The target is a DUF4178 domain-containing protein from Acinetobacter, and the chain used here may be only one of its domains: MQEELLLLEQGYKLVYDLKDWLINKHYDIELTHKITLDTNSIGGLKGNYGLYATDEWWRNIDNGNIETYVTSGTIIGLNEENTFMETNKVTTIKLDNEEREIYGGVDFTNEEIEIRYRNLFKIGNKIVTFYVLDKLKEDDTWNDIIEGRLGILPLVNKIYIKDY
The starting binder is a nanobody, numbered like the target in simple sequence order along its chain: QVQLVESGGGLVRPGGSLRLSCAASGSTIDAYDMGWYRQAPGKQRELVARISFLRNFKYADSVKGRFTISRDNAKNAVYLQMNSLKPEDTAVYYCNAVDMTKDPEEYWGQGTQVTVSS

The predicted pose of the binder on its target:
């Protein structure tokens, strides 16, 4: 909240918000729920904090019951995959105050995000990403954002980008 | 009961690009975690990239910055865009599918050869 207001005052733009993204994703949300609730399923979210994207789940984020994580850095690489009808972008980010780089980002096949903010995803721009760290049923890793932590799924909640 | 067919392999010069496709049939991939693996002669099969049904992804360190995995559930397909190819990327590339609704069914394609050579 206050952290995000400071970013806006510094000229950052909100380019991704998970809550807004999910407004029209009822099928995807329901599929996630079915896999969580299926006792025979080995995969998916564990459901420790409520079912994905429900009011309970969002309340657990707001109350601090789900761990969150923030990265801050500079885009130093940008890989694109162009299909006939879609463009996907994966960023390489040099983290502030760290000696490491991360390779990851939101899948930008969402046309709404792609259209509005395409030009902000470029080398040299500053980027701040807010993650929610949910739990997986399996002891696996899906992203190198939080190294060495098995069974944690870092879900992108918000992305802020500042153009130079 | 998903069947996977890879395509798009071939011979390419170092620094070049290829795009691999994996067409799935017999079942929709919506509830599958999908992946690309590769195997060079005399080596063990290794992960290249994975994409979950929630569209989280993971890459082997050796391909970060160069390869991009994607999925298109409407076309029942998964892709691997390979840029800045190196001779070390030479291998047979396999598509993999893991059914997230069932205990431990993995499915594999037959593979497509990628050769990076001058």
């Amino acid at each position: 909240m206050q952290e995000e207001l400071l970013l806006l005052e510094q000229g950052y733009k909100l380019v991704y918000d998970l809550k807004d993204w999910l407004i029209n994703k009822h099928y995807d949300i329901e599929l996630t729920h079915k896999i969580t609730l299926d006792t025979n399923s080995i995969g998916g979210l564990k459901g420790n904090y409520g079912l994905y994207a429900t009011d309970e789940w969002w309340r657990n984020i707001d109350n601090g019951n789900i761990e969150t994580y923030v990265t801050s850095g500079t885009i130093i690489g940008l890989n694109e995959e162009n299909t006939f009808m879609e463009t996907n972008k994966v960023t390489t980010i040099k983290l502030d105050n760290e000696e490491r780089e991360i390779y990851g980002g939101v899948d930008f096949t969402n046309e709404e995000i792609e259209i509005r903010y395409r030009n902000l995803f470029k080398i040299g721009n500053k980027i701040v990403t807010f993650y929610v760290l949910d739990k997986l049923k399996e002891d696996d890793t899906w992203n190198d954002i939080i190294e060495g932590r098995l069974g944690i799924l870092p879900l992108v909640n918000k992305i802020y980008i500042k153009d130079y | 009961q998903v069947q996977l067919v890879e395509s798009g392999g071939g011979l390419v010069r170092p620094g070049g690009s290829l795009r691999l496709s994996c067409a799935a049939s017999g079942s929709t991939i919506d509830a599958y975690d999908m992946g690309w693996y590769r195997q060079a002669p005399g080596k063990q099969r290794e992960l290249v990239a994975r994409i979950s049904f929630l569209r989280n992804f993971k890459y082997a360190d050796s391909v970060k910055g160069r390869f991009t995995i994607s999925r298109d559930n409407a076309k029942n397909a998964v892709y691997l865009q390979m840029n800045s190819l190196k001779p070390e990327d030479t291998a047979v590339y396999y598509c993999n599918a893991v059914d997230m609704t069932k205990d431990p069914e993995e499915y594999w394609g037959q593979g497509t050869q990628v050769t990076v050579s001058s």
Every structure and every effect on binding described below was computed by a model, and none was measured in an experiment.

The first variant carried three substitutions in CDR2, S52G, L54D and F57W, and it was predicted to bind far worse than the starting design, which stayed the running best. Before the change, the binder's S52 lay against the target's W142, L54 against T32 and L45, and F57 against V90 and G105. Afterwards the model found no dependable placement for any of the three. An acidic side chain is a poor match for greasy L45, which may have contributed, but the substitutions came together and the blame can't be divided.

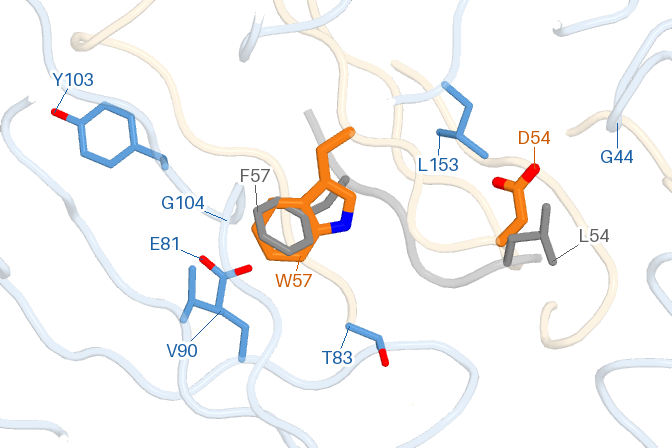
F57W and L54D in close-up, with the old side chains in gray, the new ones in orange and target residues including V90, Y103 and L153 in blue. These views use one predicted model apiece and draw its polar contacts as dashes; the text follows the consensus of the predictions, so the two can differ.

The next variant made one substitution in CDR3, T101L, and predicted binding improved, so it became the running best. The binder's T101 had only brushed the target's I35, D38 and S41. L101 settled against K34 and I35 instead, while a hydrogen bond from the binder's S70 to E81 disappeared. A likely reason is that leucine, larger and more hydrophobic than threonine, made better use of the surface around I35.

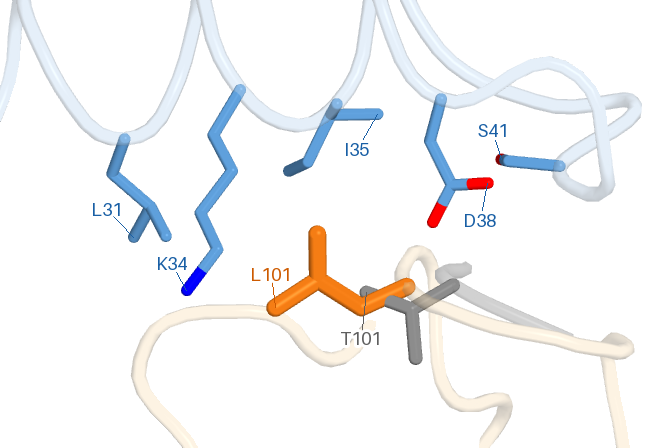
T101L beside the target's K34, I35, D38 and S41.

D33P, in CDR1, came next, and the modelled interaction became far weaker; the running best was kept. Both D33 and P33 rested on the target's W142, so the local contact doesn't account for the drop. The whole pose moved, however, and binder residues F53, L54 and S70 lost their contacts with G44, T32 and N88 respectively. Proline is unusually rigid, so it may have disturbed the loop's shape.

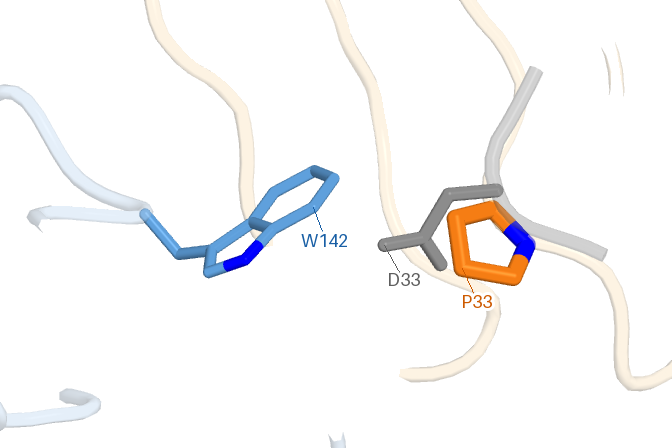
D33P at the target's W142.

At position 57 in CDR2, F57Q was predicted to bind better than the running best and replaced it. The binder's F57 had packed on the target's V90, G104 and D107, whereas Q57 touched V90, G105 and W142 only lightly. Meanwhile the neighboring R55 formed a salt bridge with D107. Fewer direct contacts thus went with a better prediction, perhaps because a polar side chain is more at ease than a phenyl ring near an acidic residue.

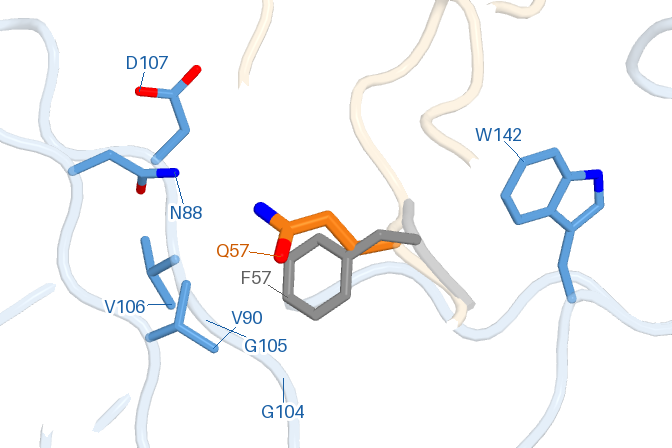
F57Q among the target's V90, G105, D107 and W142.

L54I, also in CDR2, left predicted binding essentially unchanged and was not carried forward. L54 had packed on the target's T32, L45 and Y52; I54 made only light contact with T32, L45, L153 and L155. Elsewhere, the binder's R55 paired with E86, Q57 gained a hydrogen bond to N88, and the backbone of I69 gained another to N88. The two side chains are similar in size and equally greasy, which fits the small effect.

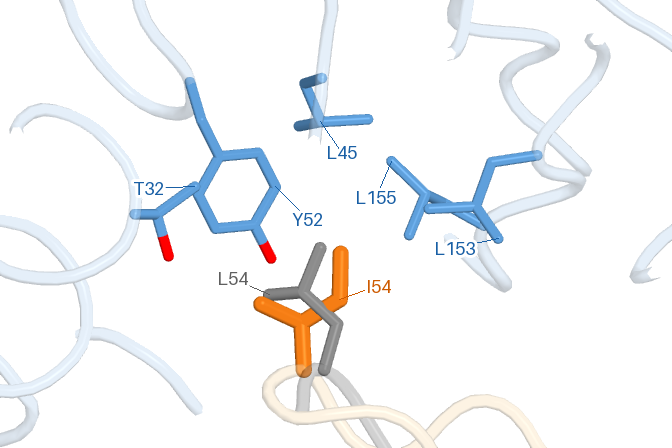
L54I near the target's T32, L45, Y52, L153 and L155.

In CDR3, P104E also gave about the same predicted binding, and the running best stood. P104 had rested on the target's I42. E104 touched S41 and I42, and its side chain formed hydrogen bonds to S41 and to the backbone of I42 and G43. The contacts don't explain why these additions brought no predicted gain. Polar bonds can cost as much as they return, since both partners must first give up water.

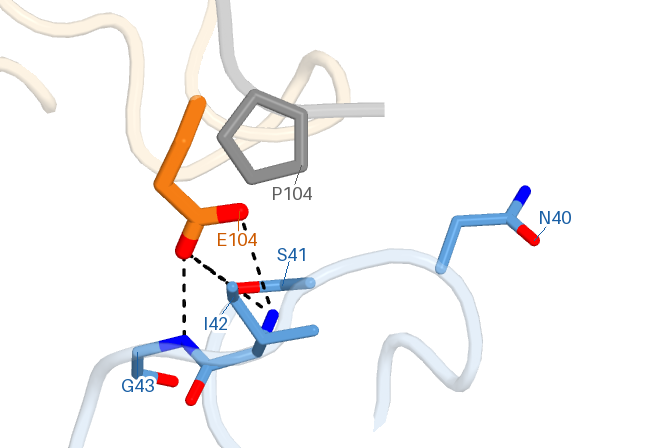
P104E beside the target's N40, S41, I42 and G43.

Another variant combined F53Y and Q57I in CDR2 with L101S in CDR3, and predicted binding was greatly reduced, leaving the running best in place. The binder's F53 had packed on the target's T32, I35 and G44, and L101 on K34 and I35, while Q57 made only light contact. None of the replacements could be placed with confidence. L101S swapped a greasy side chain for a small polar one, a plausible source of harm, but the trio doesn't show which substitution mattered.

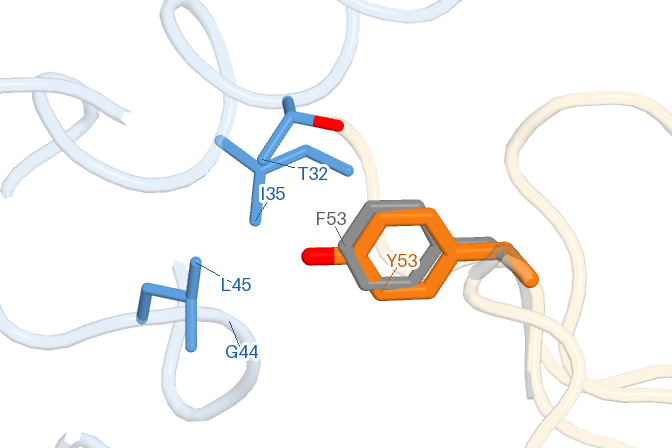
F53Y facing the target's T32, I35, G44 and L45.

F53D tested position 53 alone, and this variant was predicted to bind far worse; the running best remained. F53 had filled a site formed by the target's T32, I35 and G44, and with aspartate there the model no longer gave a trustworthy pose. The likely reason is that a small, charged side chain can't replace an aromatic ring against I35.

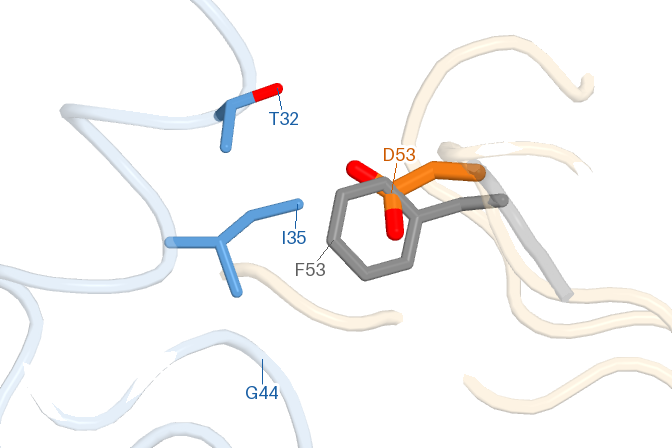
F53D at the target's T32, I35 and G44.

R50S, in CDR2, left the modelled interaction about as strong as before, so the running best did not change. R50 had paired with the target's D140 and lain on W142. S50 kept the contact with W142 but, having no charge, lost the salt bridge. The binder's K58 moved its own salt bridge from D144 to D140, which may have offset that loss.

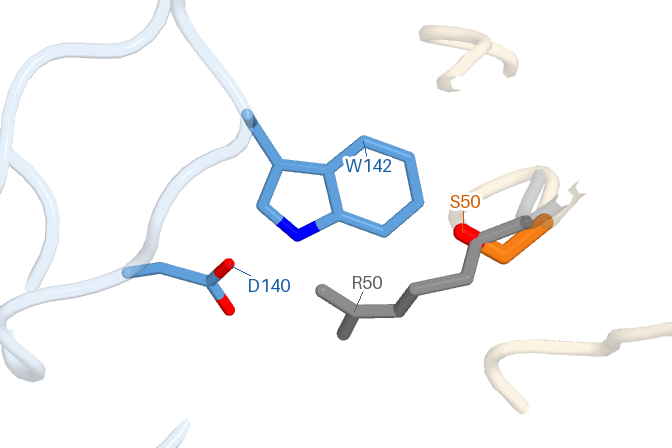
R50S by the target's D140 and W142.

The following variant joined D30L in CDR1 to R55E and Q57H in CDR2, and its predicted binding was far worse than that of the running best, which was retained. L30 still touched the target's Y27 but lost the hydrogen bond D30 had made to it. E55 had no lasting contact where R55 had paired with D107, and H57 made only light contacts. The binder's Y59, G65 and F67 also lost contacts with Y103 or N79. Placing a negative charge near D107 probably hurt, though the other two substitutions can't be cleared.

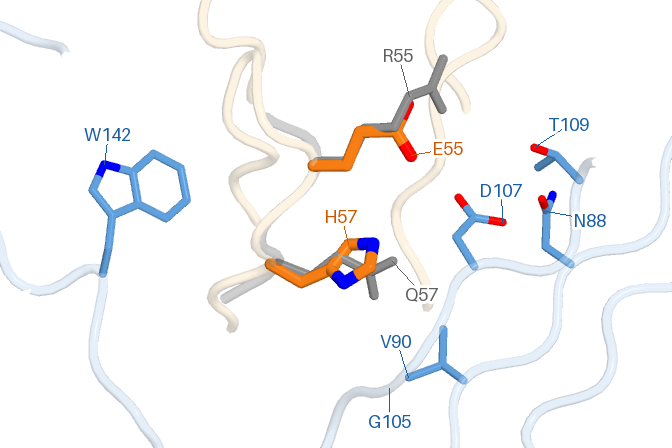
Q57H and R55E near the target's V90, D107 and W142.

I51V, S52I and N56Y, all in CDR2, were then made together, and the variant was predicted to bind worse, so the running best held. V51 lost a slight contact with the target's W142, and I52 stayed against W142 as S52 had. Y56 packed on L153 and L155 and moved its side-chain hydrogen bond from the backbone of P154 to that of V156. The binder's K58 lost its salt bridge with D144, a plausible cost, but the three effects can't be separated.

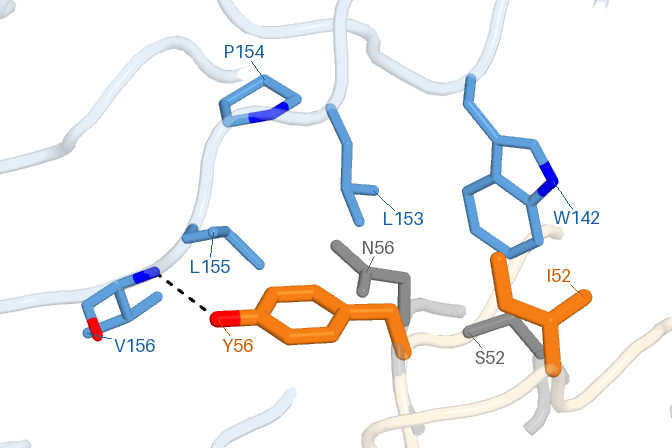
N56Y and S52I around the target's W142, L153, P154 and L155.

F53Y, L54I and P104E were combined in the next variant, which was predicted to bind better and became the running best. Y53 kept F53's packing on the target's T32, I35 and G44 and added a side-chain hydrogen bond to the backbone of L45. I54 held T32, L45 and Y52 and also reached L155, while E104 made the same bonds to S41, I42 and G43 as when tried alone. L54I and P104E had each been neutral singly, so the gain may have come from Y53, which keeps the ring and adds a polar group, or from the combination. F53Y was never tested alone.

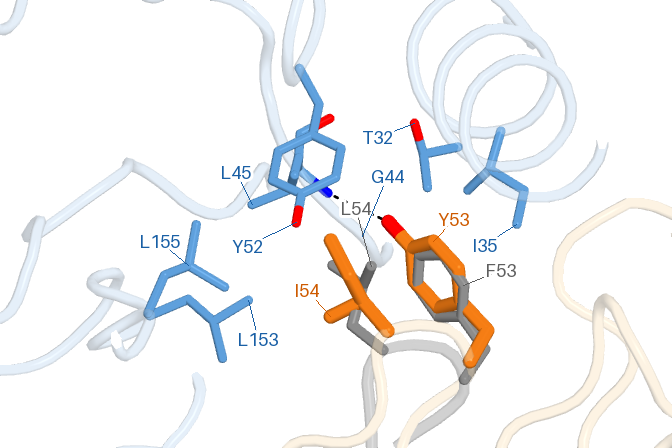
L54I and F53Y against the target's T32, I35, G44, L45 and L155.

R55V, a single substitution in CDR2, greatly reduced predicted binding and was not carried forward. R55 had formed a salt bridge with the target's D107, and V55 barely met that residue. Binder residues R50 and S52 also came away from W142, and I54 from L155. Valine has no charge to offer D107, which is the likely root of the loss.

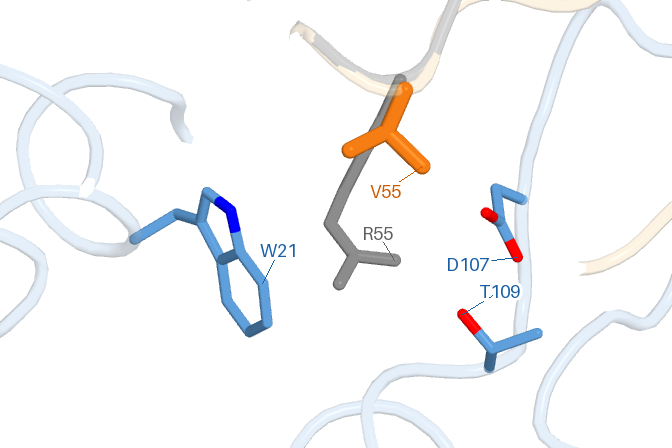
R55V near the target's W21, D107 and T109.

D33E in CDR1, Y59R in CDR2 and D103Y in CDR3 formed the next variant, for which the modelled interaction was far weaker; the running best stayed. E33 came close to the target's E138, a like charge. R59 gave up Y103 for W142 and a salt bridge with D144, and Y103 of the binder packed on N40. But the pose shifted, and the binder's R50 and S52 left W142 while Y53 lost its bond to L45. The new contacts evidently didn't make up for this, and no single substitution can be held responsible.

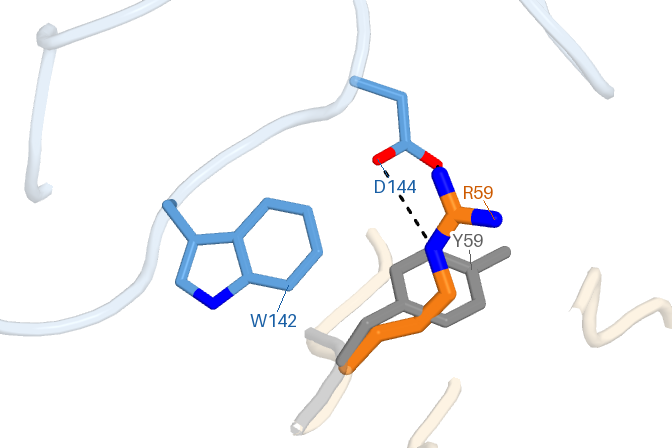
Y59R beside the target's W142 and D144, with the earlier binder laid onto the new pose.

A variant with D30T and D33N in CDR1 and S52Y in CDR2 was predicted to bind far worse than the running best, which was kept. D30 had bonded to the target's Y27 and packed on Y27 and L31, D33 had lightly touched W142, and S52 had rested on W142. The model could not position any of the replacements reliably. Tyrosine is much bulkier than serine and may have crowded W142, but the grouping leaves that open.

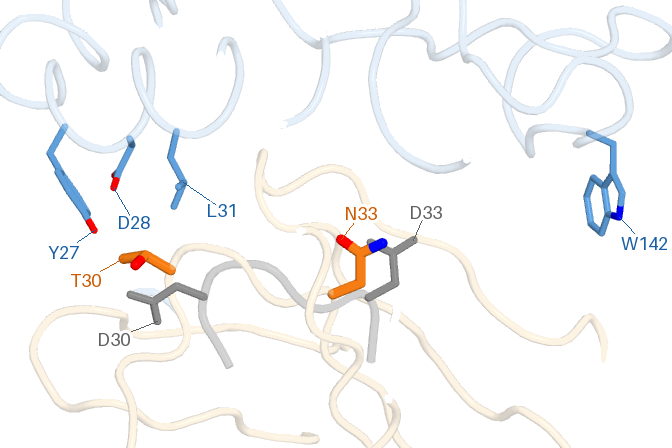
D30T and D33N near the target's Y27, D28, L31 and W142.

S52F changed position 52 alone, and predicted binding again fell sharply, so the running best was unchanged. S52 had lain against the target's W142, yet F52 found no stable contact at all. The binder's R50 also left W142, Y53 lost its hydrogen bond to the backbone of L45, and I54 lost its packing on L45. The likeliest reason is size: there seems to be little room here for a large ring.

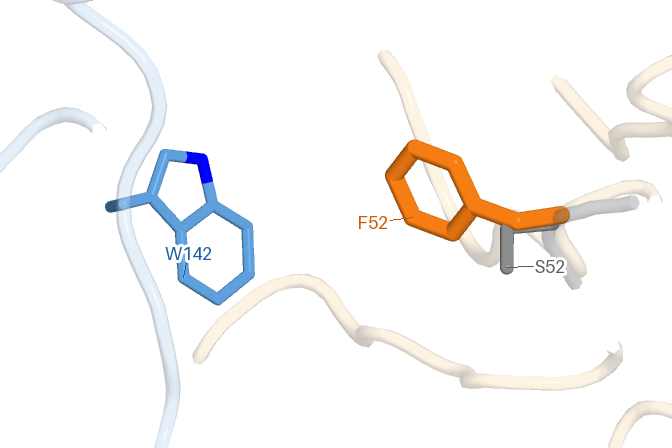
S52F at the target's W142.

D103M, in CDR3, made almost no difference to predicted binding and was not adopted. Both D103 and M103 only grazed the target's N40. Elsewhere, the binder's Q57 gained a side-chain hydrogen bond to the backbone of G105, and Y79 packed on E81. A side chain with so little contact probably has little influence.

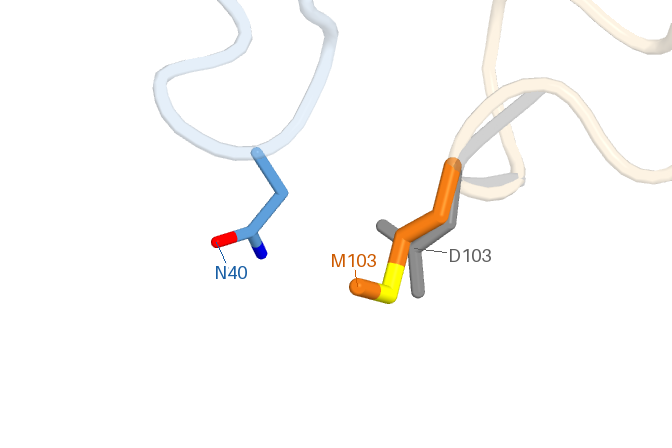
D103M next to the target's N40.

R50Y, in CDR2, was likewise predicted to bind about as well as the running best, and it was not carried forward. R50 had packed on the target's W142, while Y50 made no lasting contact and S52 lost its own hold on W142. The binder's K58 exchanged a hydrogen bond to the backbone of T141 for one to that of W142, and the backbone of Y59 gained one to D144. These gains may have balanced the losses.

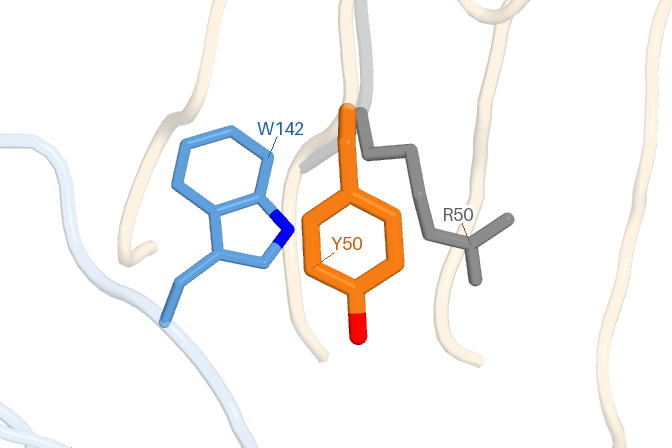
R50Y near the target's W142.

The overall best design was therefore the one carrying T101L, F57Q, F53Y, L54I and P104E, and it was predicted to bind far better than the starting nanobody: QVQLVESGGGLVRPGGSLRLSCAASGSTIDAYDMGWYRQAPGKQRELVARISYIRNQKYADSVKGRFTISRDNAKNAVYLQMNSLKPEDTAVYYCNAVDMLKDEEEYWGQGTQVTVSS

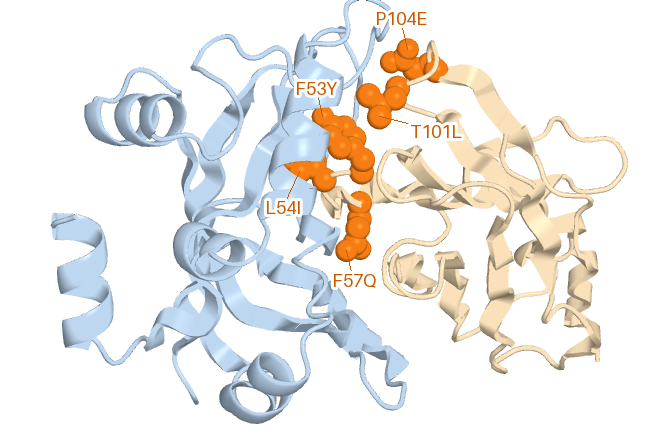
The whole final complex, with the target in pale blue, the binder in pale orange and the side chains that differ from the start as orange spheres.

What the predictions favor for this target is a CDR2 that matches each side chain to its surroundings. Position 53 wants an aromatic ring against T32, I35 and G44: phenylalanine served, tyrosine appeared in the best design, and aspartate failed alone. Position 54 accepts leucine or isoleucine beside T32 and L45. Position 55 wants arginine to face D107, since valine alone was far worse and glutamate failed within a trio. Position 52 should stay small beside W142; phenylalanine failed alone, and isoleucine and tyrosine failed in company. At position 57, glutamine was favored over phenylalanine, while tryptophan, isoleucine and histidine appeared only in variants that failed as groups.

In CDR3, leucine at 101 suits the surface of K34 and I35, and glutamate at 104 is tolerated and may help in combination. In CDR1, proline at 33 is best avoided, and D30, with its bond to Y27, is worth keeping, although it was changed only alongside other residues. Positions 50 and 103 look forgiving. The salt bridges from the binder's R19 to E81 and from K58 and K64 to D144 suggest that positive charge suits this acidic surface, but those residues were never varied. The broader lesson is that a new contact alone did not ensure a better prediction: it had to come without disturbing the rest of the interface.